# Designing an antibody Fv against a DUF721 domain-containing protein

The target, a DUF721 domain-containing protein from Gammaproteobacteria: MASDRRREGRRAARVVKDLLEERHRPRNALERLVKHAALRESWTEQLRAVLPPAIAPHCSVGDMDGARLTIHVVDSSWATRLRFELPKVEPALRALGDFAAVEEIRIRTAP

The starting Fv, with heavy (HC) and light (LC) chains each numbered sequentially: VH: EVKLVESGGDLVKPGGSLKLSCAASGFTVSSYDMSWVRQTPDKRLEWVATIDDDKGKTYYPDSVKGRFTISRDNAKNTLYLQIDSLKSEDTAIYFCARLISFGVMKYWGQGTSVTVSS VL: DIVMTQSPATLSVTPGDRVSLSCRASQTVDEFLHWYQQKSHESPRLLIKFVSTLISGIPSRFSGSGSGSDFTLSINSVEPEDVGVYYCQNSLTKHTTFGGGTKLEIK

Predicted complex (target, then binder):
């Protein structure tokens, strides 16, 4: 019992590593979820690199589905500030390979 | 493939009511800001309603506020425009549009014609 | 509401001409200015968003410029298929408005 859980834990950790490095095809819903979360972290780092420093910590990538980028913002005050920056930020984002296909940006606030 | 098909345009009398429909396919209506834009006989474009994808909040210009109601039915994936107390100046082709960022209208239907005449 | 004024009302040109269409807003709209083309018996088609960002699939002969309240759509070599009406739109707020349009026609 305990040895099976340890073996499952090491196997799961290896799959996470491989998903992040794109060396492993996801085999189930959990692996697909972990890969998607890792992509969002990478996208968030890239987003924050092109945002104004005052705004960047309050924004994260929620999802990127084809041409649609969803940005999560901590509250409506920061969402308003982000809205007015996006026409200038979008070209800078599209210059990054991962964002080249983006044609629309949606802002969401946390409840 | 994003597709929008308007229907329900008709010849109506002043003071009447009409409900326009916009059947959407290729995307989920509740996931996008959606708008109605009309084109009057002089070819001018006028925005008349938006429903946002966040909490379904609605927006109208003063010219139609109180008479026009935008709504959606997520089960039918359909956008609606209810037009009450119809006036002759409501005569137009009504388009629905799916917005992309911040009011940008990338996807348009073919339009449905409303004529208000006694 | 922000009034969008387009000029000229009609522009008659020869294929190959370079043309410029003007859009002026009654107040600053920052970068929230977009351009649409409508051909006869068709729906409007988005050409340019945020002043100068060309939409995928739109020919590179179209370009946009300007800032604040003064904007221009340029076609560097007009083709016969460019005949139609061109509209600008501001989306500074949810209360979006369109210009009256410029009709482009071939002599």
């Amino acid at each position: 019992m305990a040895s099976d859980r340890r073996r499952e834990g090491r196997r799961a950790a290896r799959v996470v590593k491989d998903l992040l490095e794109e060396r492993h095809r996801p085999r189930n819903a959990l692996e697909r979820l972990v890969k998607h979360a890792a992509l969002r972290e990478s996208w968030t780092e890239q987003l924050r690199a092109v945002l104004p420093p005052a705004i960047a910590p309050h924004c994260s990538v929620g999802d990127m589905d084809g041409a649609r980028l969803t940005i999560h913002v901590v509250d409506s005050s920061w969402a308003t500030r982000l809205r007015f920056e996006l026409p200038k930020v979008e070209p800078a984002l599209r210059a990054l390979g991962d964002f080249a296909a983006v044609e629309e940006i949606r802002i969401r606030t946390a409840p | 493939e994003v597709k929008l098909v308007e229907s329900g345009g008709d010849l109506v009398k002043p003071g009447g009511s009409l409900k326009l429909s916009c059947a959407a396919s290729g995307f989920t209506v509740s996931s996008y800001d959606m708008s109605w834009v009309r084109q009057t006989p002089d070819k001018r474009l006028e925005w008349v309603a938006t429903i946002d994808d966040d909490k379904g909040k609605t927006y109208y210009p003063d010219s139609v506020k109180g008479r026009f109601t935008i709504s959606r039915d997520n089960a039918k994936n359909t956008l609606y425009l209810q037009i009450d107390s119809l006036k002759s100046e409501d005569t137009a082709i009504y388009f629905c549009a799916r917005l992309i960022s911040f009011g940008v209208m990338k996807y348009w239907g073919q339009g449905t014609s409303v004529t208000v005449s006694s | 509401d922000i009034v969008m004024t387009q000029s000229p009302a009609t522009l008659s040109v020869t294929p190959g001409d370079r043309v410029s269409l003007s859009c002026r807003a009654s107040q600053t709209v920052d970068e929230f200015l977009h351009w649409y083309q409508q051909k006869s018996h068709e729906s409007p088609r988005l050409l340019i968003k945020f002043v100068s960002t060309l939409i995928s699939g739109i020919p590179s002969r179209f370009s946009g410029s300007g800032s604040g309240s003064d904007f221009t759509l340029s076609i560097n070599s007009v083709e016969p298929e460019d005949v139609g009406v061109y509209y600008c739109q501001n989306s500074l707020t949810k209360h979006t408005t369109f210009g009256g349009g410029t009709k482009l026609e071939i002599k």

All structures and binding changes here were computed, not measured in the lab.

## The LC framework and the third CDRs

Round 1 tried LC K49Y, and predicted binding deteriorated sharply. LC Lys49, a framework residue, had formed a salt bridge with target Glu90 and a hydrogen bond to the backbone of target Glu103. The variant could not be placed reliably on the target. Tyrosine is bulky and uncharged, so it probably could not replace a flexible cation at this acidic spot.

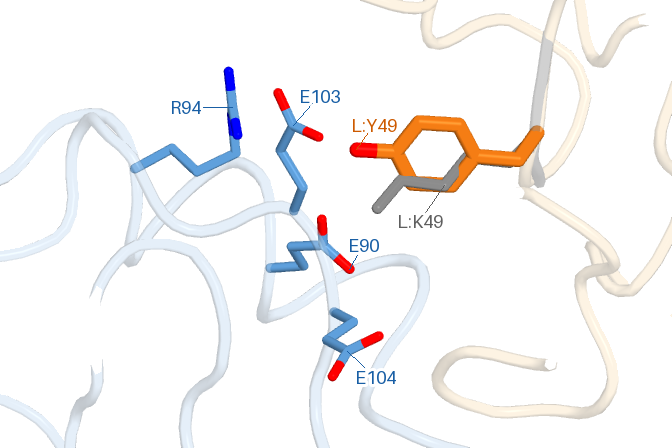
LC K49Y overlaid on the earlier pose near target Glu90 and Glu103, with the old side chain gray, the new one orange and target residues blue. Each close-up shows one of several predicted models, with close polar atoms joined by dashes; the description keeps to bonds found in a majority of the models.

In round 2, HC S101Q/LC S91T boosted predicted affinity and became the baseline. In CDR-H3, HC Ser101 had hydrogen-bonded to the backbone of target Ile105, whereas the longer glutamine reached target Glu90. In CDR-L3, LC Thr91 kept the serine's backbone hydrogen bond to target Arg83. HC Tyr32 also lost contact with target Glu104. This round could not apportion the gain between the substitutions.

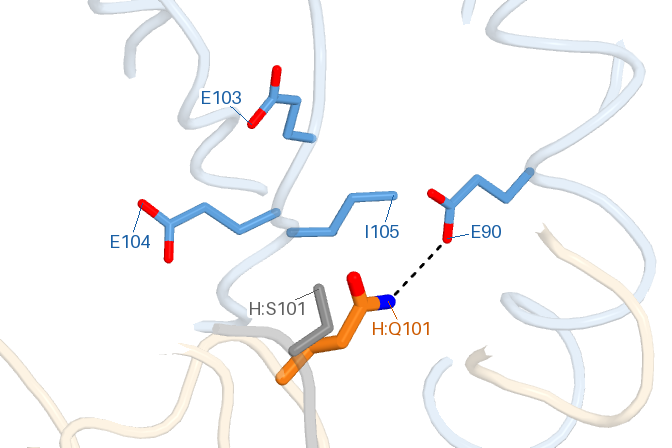
HC S101Q with target Glu90 and Ile105.

## The HC loops and the edge of CDR-L1

Round 3 set HC Y32N/L99K against the baseline, and the variant was predicted to bind far more weakly. HC Tyr32 in CDR-H1 had rested against target Arg68, while HC Leu99 in CDR-H3 only grazed target Glu104. No trustworthy pose emerged to explain the loss. One possibility was that replacing a hydrophobic leucine with a charge disturbed the loop itself.

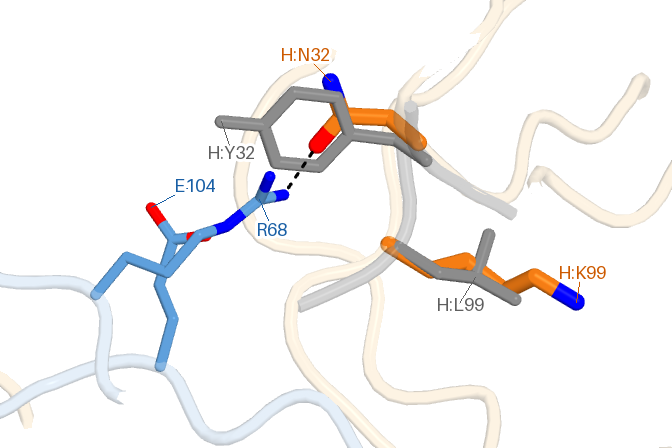
HC Y32N/L99K near target Arg68 and Glu104.

The takeaway for round 4, HC D54E/LC D30P, was that predicted binding held steady. HC Asp54 in CDR-H2 had no consistent partner, and glutamate merely brushed target Thr109. In CDR-L1, proline gave up the faint contact between LC Asp30 and target Phe84. Both positions seemed peripheral in this design, and neither substitution was kept.

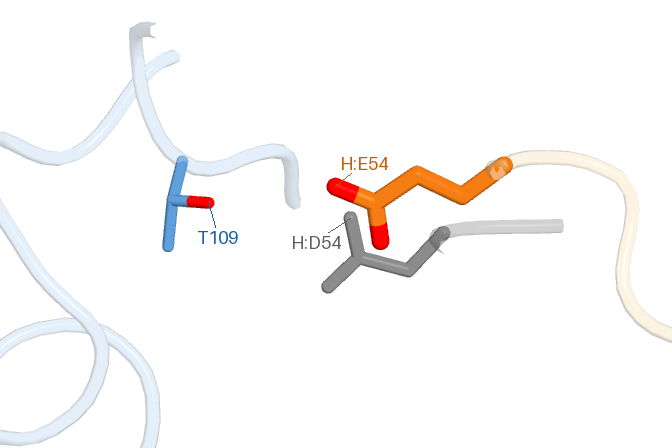
HC D54E beside target Thr109.

## The target's helical face

LC E31Y/T53Q, in round 5, raised predicted affinity and was carried forward. LC Tyr31 lay against target Pro87 and Lys88, as the glutamate had. The visible change was in CDR-L2, where LC Thr53 had hardly reached target Arg94. Glutamine hydrogen-bonded to that arginine and to the backbone of target Pro87, and packed against target Glu90 and Pro91. A long, neutral amide can both donate and accept hydrogen bonds, which plausibly suited this mixture of charges, although the tyrosine may also have contributed.

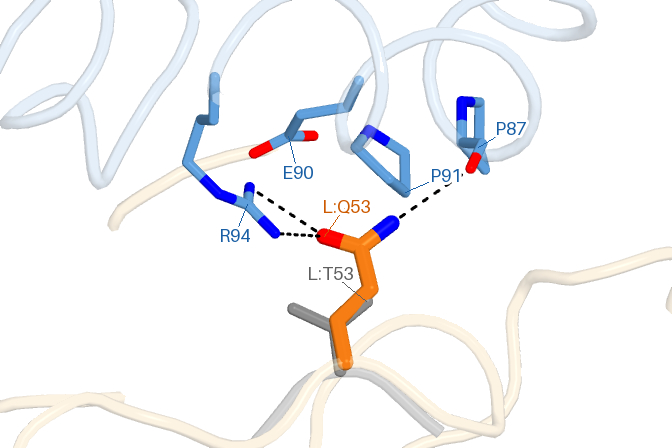
LC T53Q among target Pro87, Glu90, Pro91 and Arg94.

In round 6, HC F102D was predicted to bind more tightly than the baseline and replaced it. HC Phe102 in CDR-H3 had packed against target Arg83, Leu86 and Ile107. Aspartate gave up the two hydrophobic partners but stayed against the arginine and formed a salt bridge with it. LC Asp30 also settled onto target Phe84. Pairing the arginine's charge was apparently worth more than the ring's packing.

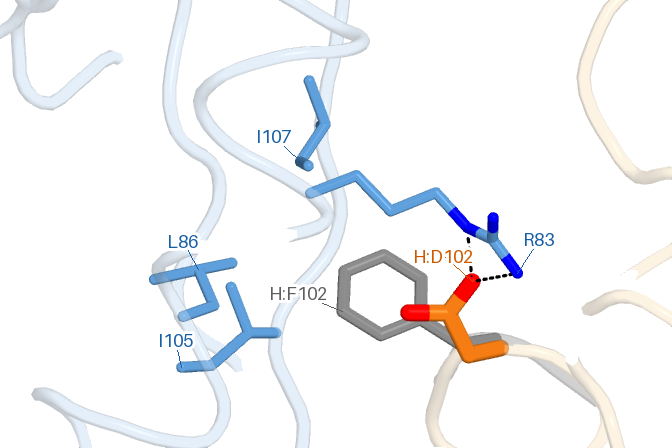
HC F102D with target Arg83, Leu86 and Ile107.

## CDR-H1 and the neighbors of target Phe84 and Pro87

With HC Y32R in round 7, predicted binding stayed level, and the baseline stood. Like the tyrosine, HC Arg32 packed against target Arg68. It added a salt bridge to target Glu104 but brought two positive charges together, so attraction and repulsion may have cancelled.

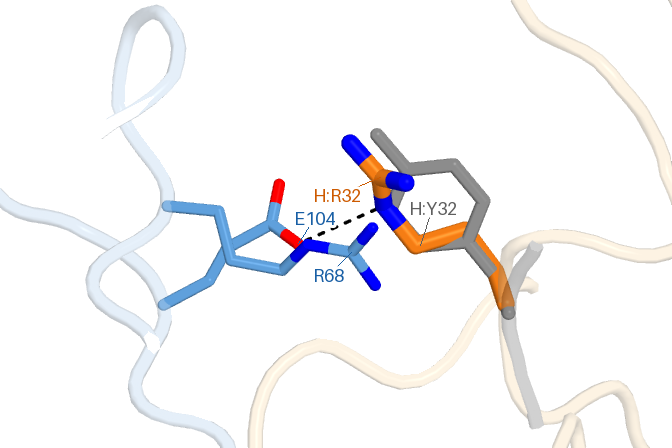
HC Y32R with target Arg68 and Glu104.

Round 8's HC S31G/LC F50I compromised predicted affinity and was dropped. HC Gly31 retained the backbone hydrogen bond to target Arg68, and LC Ile50 in CDR-L2 still lay against target Pro87. Nearby, however, LC Gln53 lost its hold on target Pro87 and Pro91 while gaining a hydrogen bond to target Glu90. Aromatic rings stack well on proline, so losing the phenylalanine may have unsettled this patch, but glycine's flexibility could also have mattered.

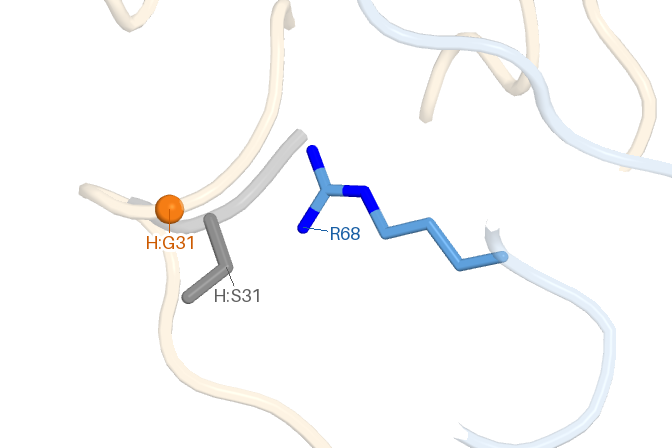
HC S31G beside target Arg68.

Compared with the baseline, LC D30N/F32Y in round 9 was predicted to bind much more weakly. LC Tyr32 preserved the phenylalanine's packing on target Arg83 and Phe84 and added a hydrogen bond to the Arg83 backbone, while HC Tyr32 regained target Glu104. Yet LC Asn30 now only skimmed target Phe84, and LC Leu92 lost it altogether. Poorer coverage of that ring may have outweighed the additions, even though both substitutions looked conservative.

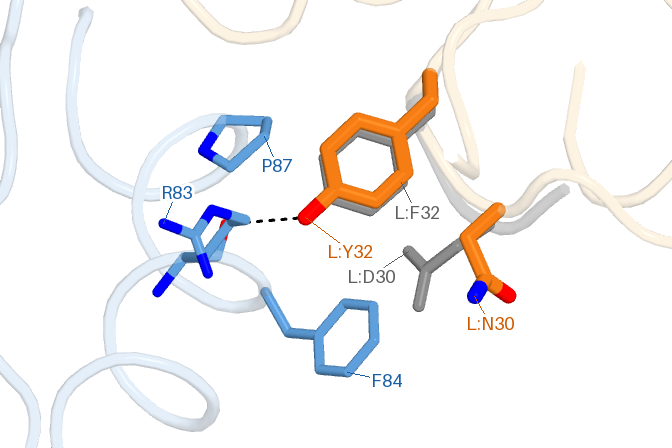
LC D30N/F32Y near target Arg83, Phe84 and Pro87.

For HC S31A in round 10, the prediction was essentially unchanged binding, and serine stayed. Alanine made the same hydrogen bond to target Arg68. Because that bond came from the binder's backbone, the serine hydroxyl appeared dispensable.

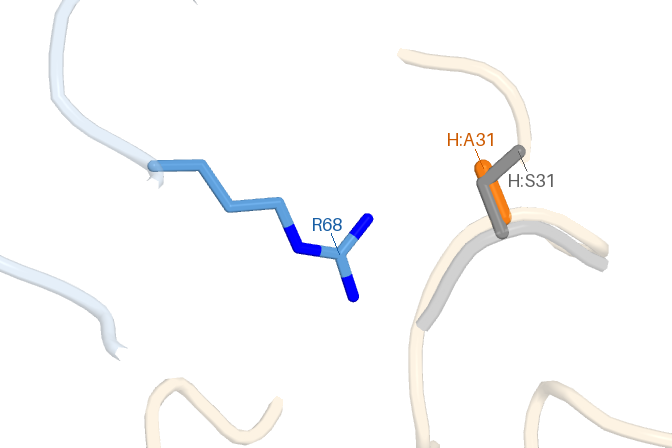
HC S31A beside target Arg68.

## CDR-H3 and CDR-L2 around target Glu90

In round 11, HC Q101H/LC Q53Y lowered predicted affinity and was set aside. HC His101 kept the glutamine's hydrogen bond to target Glu90 and its packing on Ile105, and added contact with target Glu104. LC Tyr53 still engaged target Glu90, Pro91 and Arg94 but lost the bond to the Pro87 backbone. LC Asp30 and LC Tyr31 also let go of target Phe84 and Lys88, respectively. The rigid rings may have shifted the light chain along the helix.

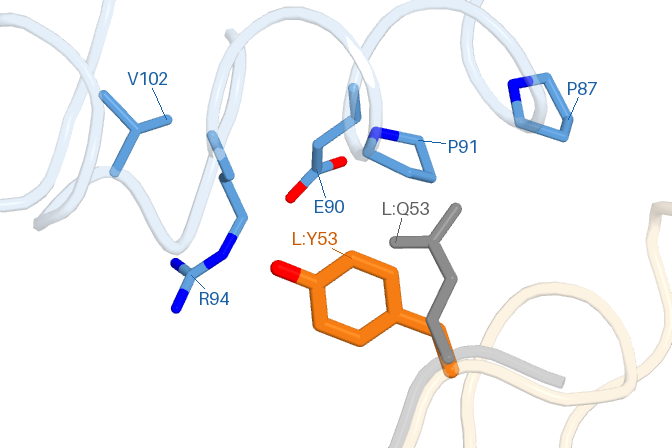
LC Q53Y among target Pro87, Glu90, Pro91 and Arg94.

Round 12 restored two starting residues with HC Q101S/D102F, and the variant was modelled as binding far more weakly than the baseline. HC Ser101 traded target Glu90 for its old bond to the Ile105 backbone. HC Phe102 recovered its packing on target Leu86 and Ile107 but forfeited the salt bridge to target Arg83, the likeliest cost given round 6.

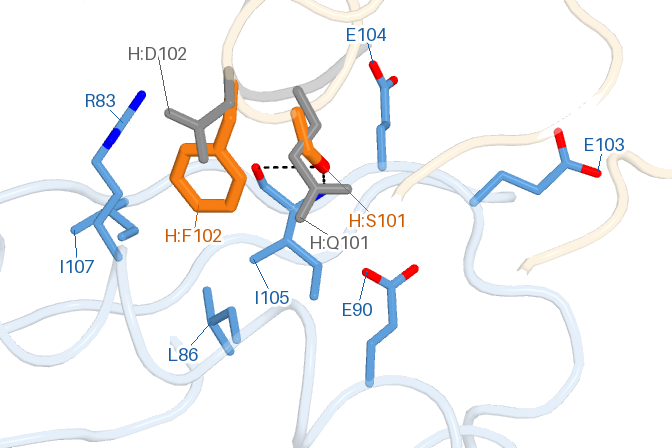
HC Q101S/D102F with target Arg83, Leu86, Glu90, Ile105 and Ile107.

Round 13 tested HC Q101S alone, and predicted binding held steady, so the baseline kept glutamine. Serine again bonded to the backbone of target Ile105 instead of Glu90, and either arrangement seemed adequate. This pointed to HC D102F as the main cause of the loss in round 12.

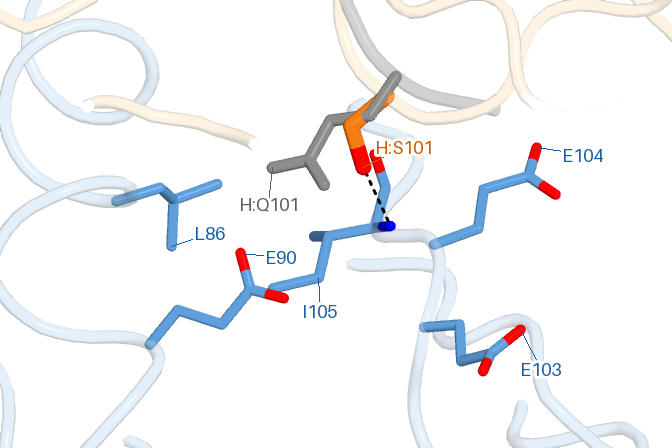
HC Q101S with target Glu90 and Ile105.

## The LC loops along the helix

LC Y31V/F32R, in round 14, reduced predicted affinity and was not adopted. LC Val31 still touched target Pro87 and Lys88. LC Arg32 kept the phenylalanine's contacts with target Arg83 and Phe84 and gained a hydrogen bond to the Arg83 backbone, but it placed a positive charge beside that arginine. Repulsion was a plausible cause, though the smaller valine could have shared the blame.

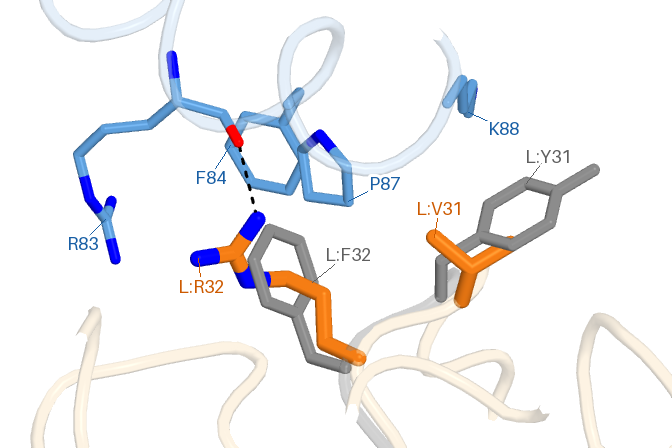
LC Y31V/F32R near target Arg83, Phe84, Pro87 and Lys88.

In round 15, LC Y31V/Q53E was predicted to bind far more weakly than the baseline. This time LC Val31 reached target Pro87 but not Lys88. LC Glu53 formed a salt bridge with target Arg94, yet lost target Pro87 and Pro91 and sat close to the like-charged target Glu90. Unlike glutamine, a charged glutamate cannot donate a hydrogen bond to a backbone carbonyl, which probably added to the penalty. Valine's share remained unresolved.

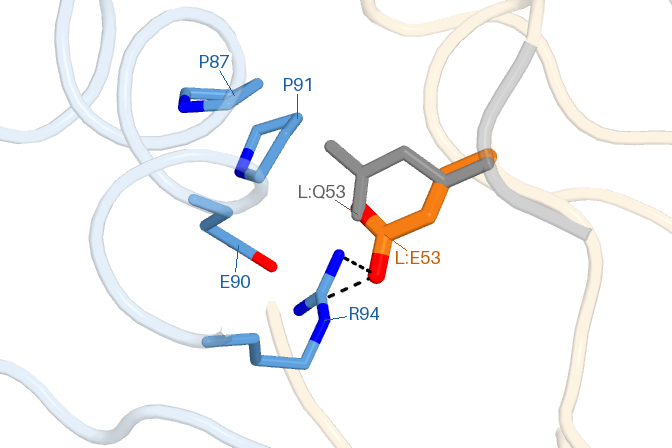
LC Q53E among target Pro87, Glu90, Pro91 and Arg94.

## The target's strands and the LC framework

The takeaway for HC Y32E in round 16 was little change in predicted binding, and tyrosine remained. Where the ring had simply packed on target Arg68, glutamate formed salt bridges with target Arg68 and Arg106, but it also approached the acidic target Glu104. HC Asp53 lost its own bridge to Arg68, and HC Ser31 switched from Arg68 to Arg106. The interactions seemed to be redistributed without net gain. Since both charges were tolerated here, HC L99K looked the likelier culprit in round 3, though it was never isolated.

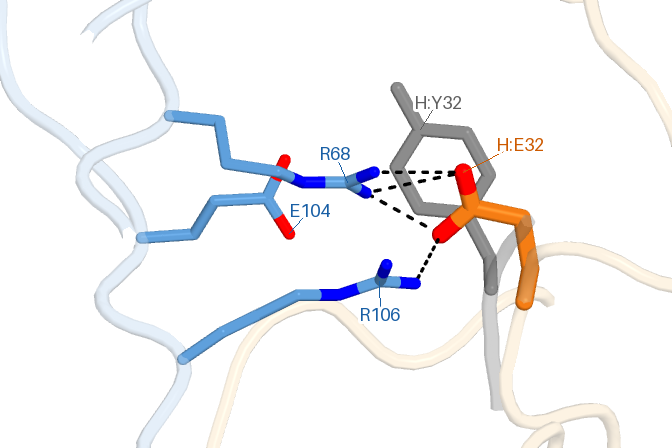
HC Y32E with target Arg68, Glu104 and Arg106.

Round 17's LC K49N/Q53L severely compromised predicted affinity and was discarded. LC Asn49 escaped the lysine's proximity to target Arg94, but lost both the Glu90 salt bridge and the bond to the Glu103 backbone. LC Leu53 packed on target Glu90 and Pro91 without either of glutamine's hydrogen bonds. Contacts with target Phe84 and Lys88 also thinned. New contacts, from LC Phe50 to target Leu86 and LC Ser56 to target Glu103, apparently could not compensate.

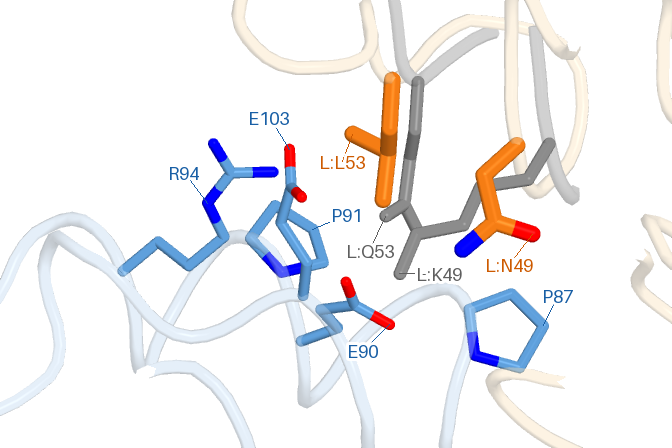
LC K49N/Q53L among target Pro87, Glu90, Pro91, Arg94 and Glu103.

## What this target wants from a binder

The best design was the baseline reached in round 6, carrying HC S101Q/F102D and LC E31Y/T53Q/S91T. It had a confidently modelled interface and was predicted to bind far better than the start.

Its sequence: VH: EVKLVESGGDLVKPGGSLKLSCAASGFTVSSYDMSWVRQTPDKRLEWVATIDDDKGKTYYPDSVKGRFTISRDNAKNTLYLQIDSLKSEDTAIYFCARLIQDGVMKYWGQGTSVTVSS VL: DIVMTQSPATLSVTPGDRVSLSCRASQTVDYFLHWYQQKSHESPRLLIKFVSQLISGIPSRFSGSGSGSDFTLSINSVEPEDVGVYYCQNTLTKHTTFGGGTKLEIK

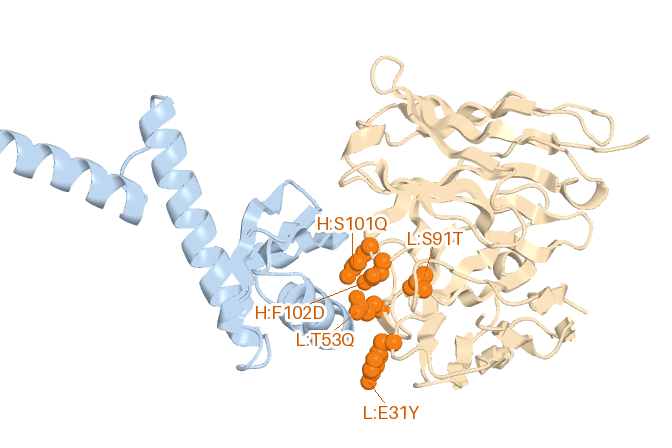
The whole final complex, with the target pale blue, the binder pale orange and side chains that differ from the start as orange spheres.

The predictions favored two charged anchors on the target's helical face, each supported by a single substitution: aspartate at HC 102 for target Arg83, and lysine at LC 49 for target Glu90 and the Glu103 backbone. Evidence from paired substitutions also favored a neutral amide at LC 53, between target Glu90 and Arg94, and aromatic rings at LC 31, 32 and 50 over target Phe84, Pro87 and Lys88.

Along the strands and adjoining loop, the final model paired HC Asp53 with target Arg68, Arg106 and Arg108, HC Arg98 with target Glu104, and HC Lys106 with target Glu103. These three binder residues were never varied, so their importance remained an inference. HC 31 accepted serine or alanine, HC 32 tyrosine or either charge, and HC 101 glutamine or serine.

The predictions argued against removing either anchor, loosening the packing around target Phe84 and Pro87, or placing a like charge beside target Arg83 or Glu90. On this patchwork of charges, a new salt bridge brought no predicted gain when the same side chain also approached a charge of its own sign.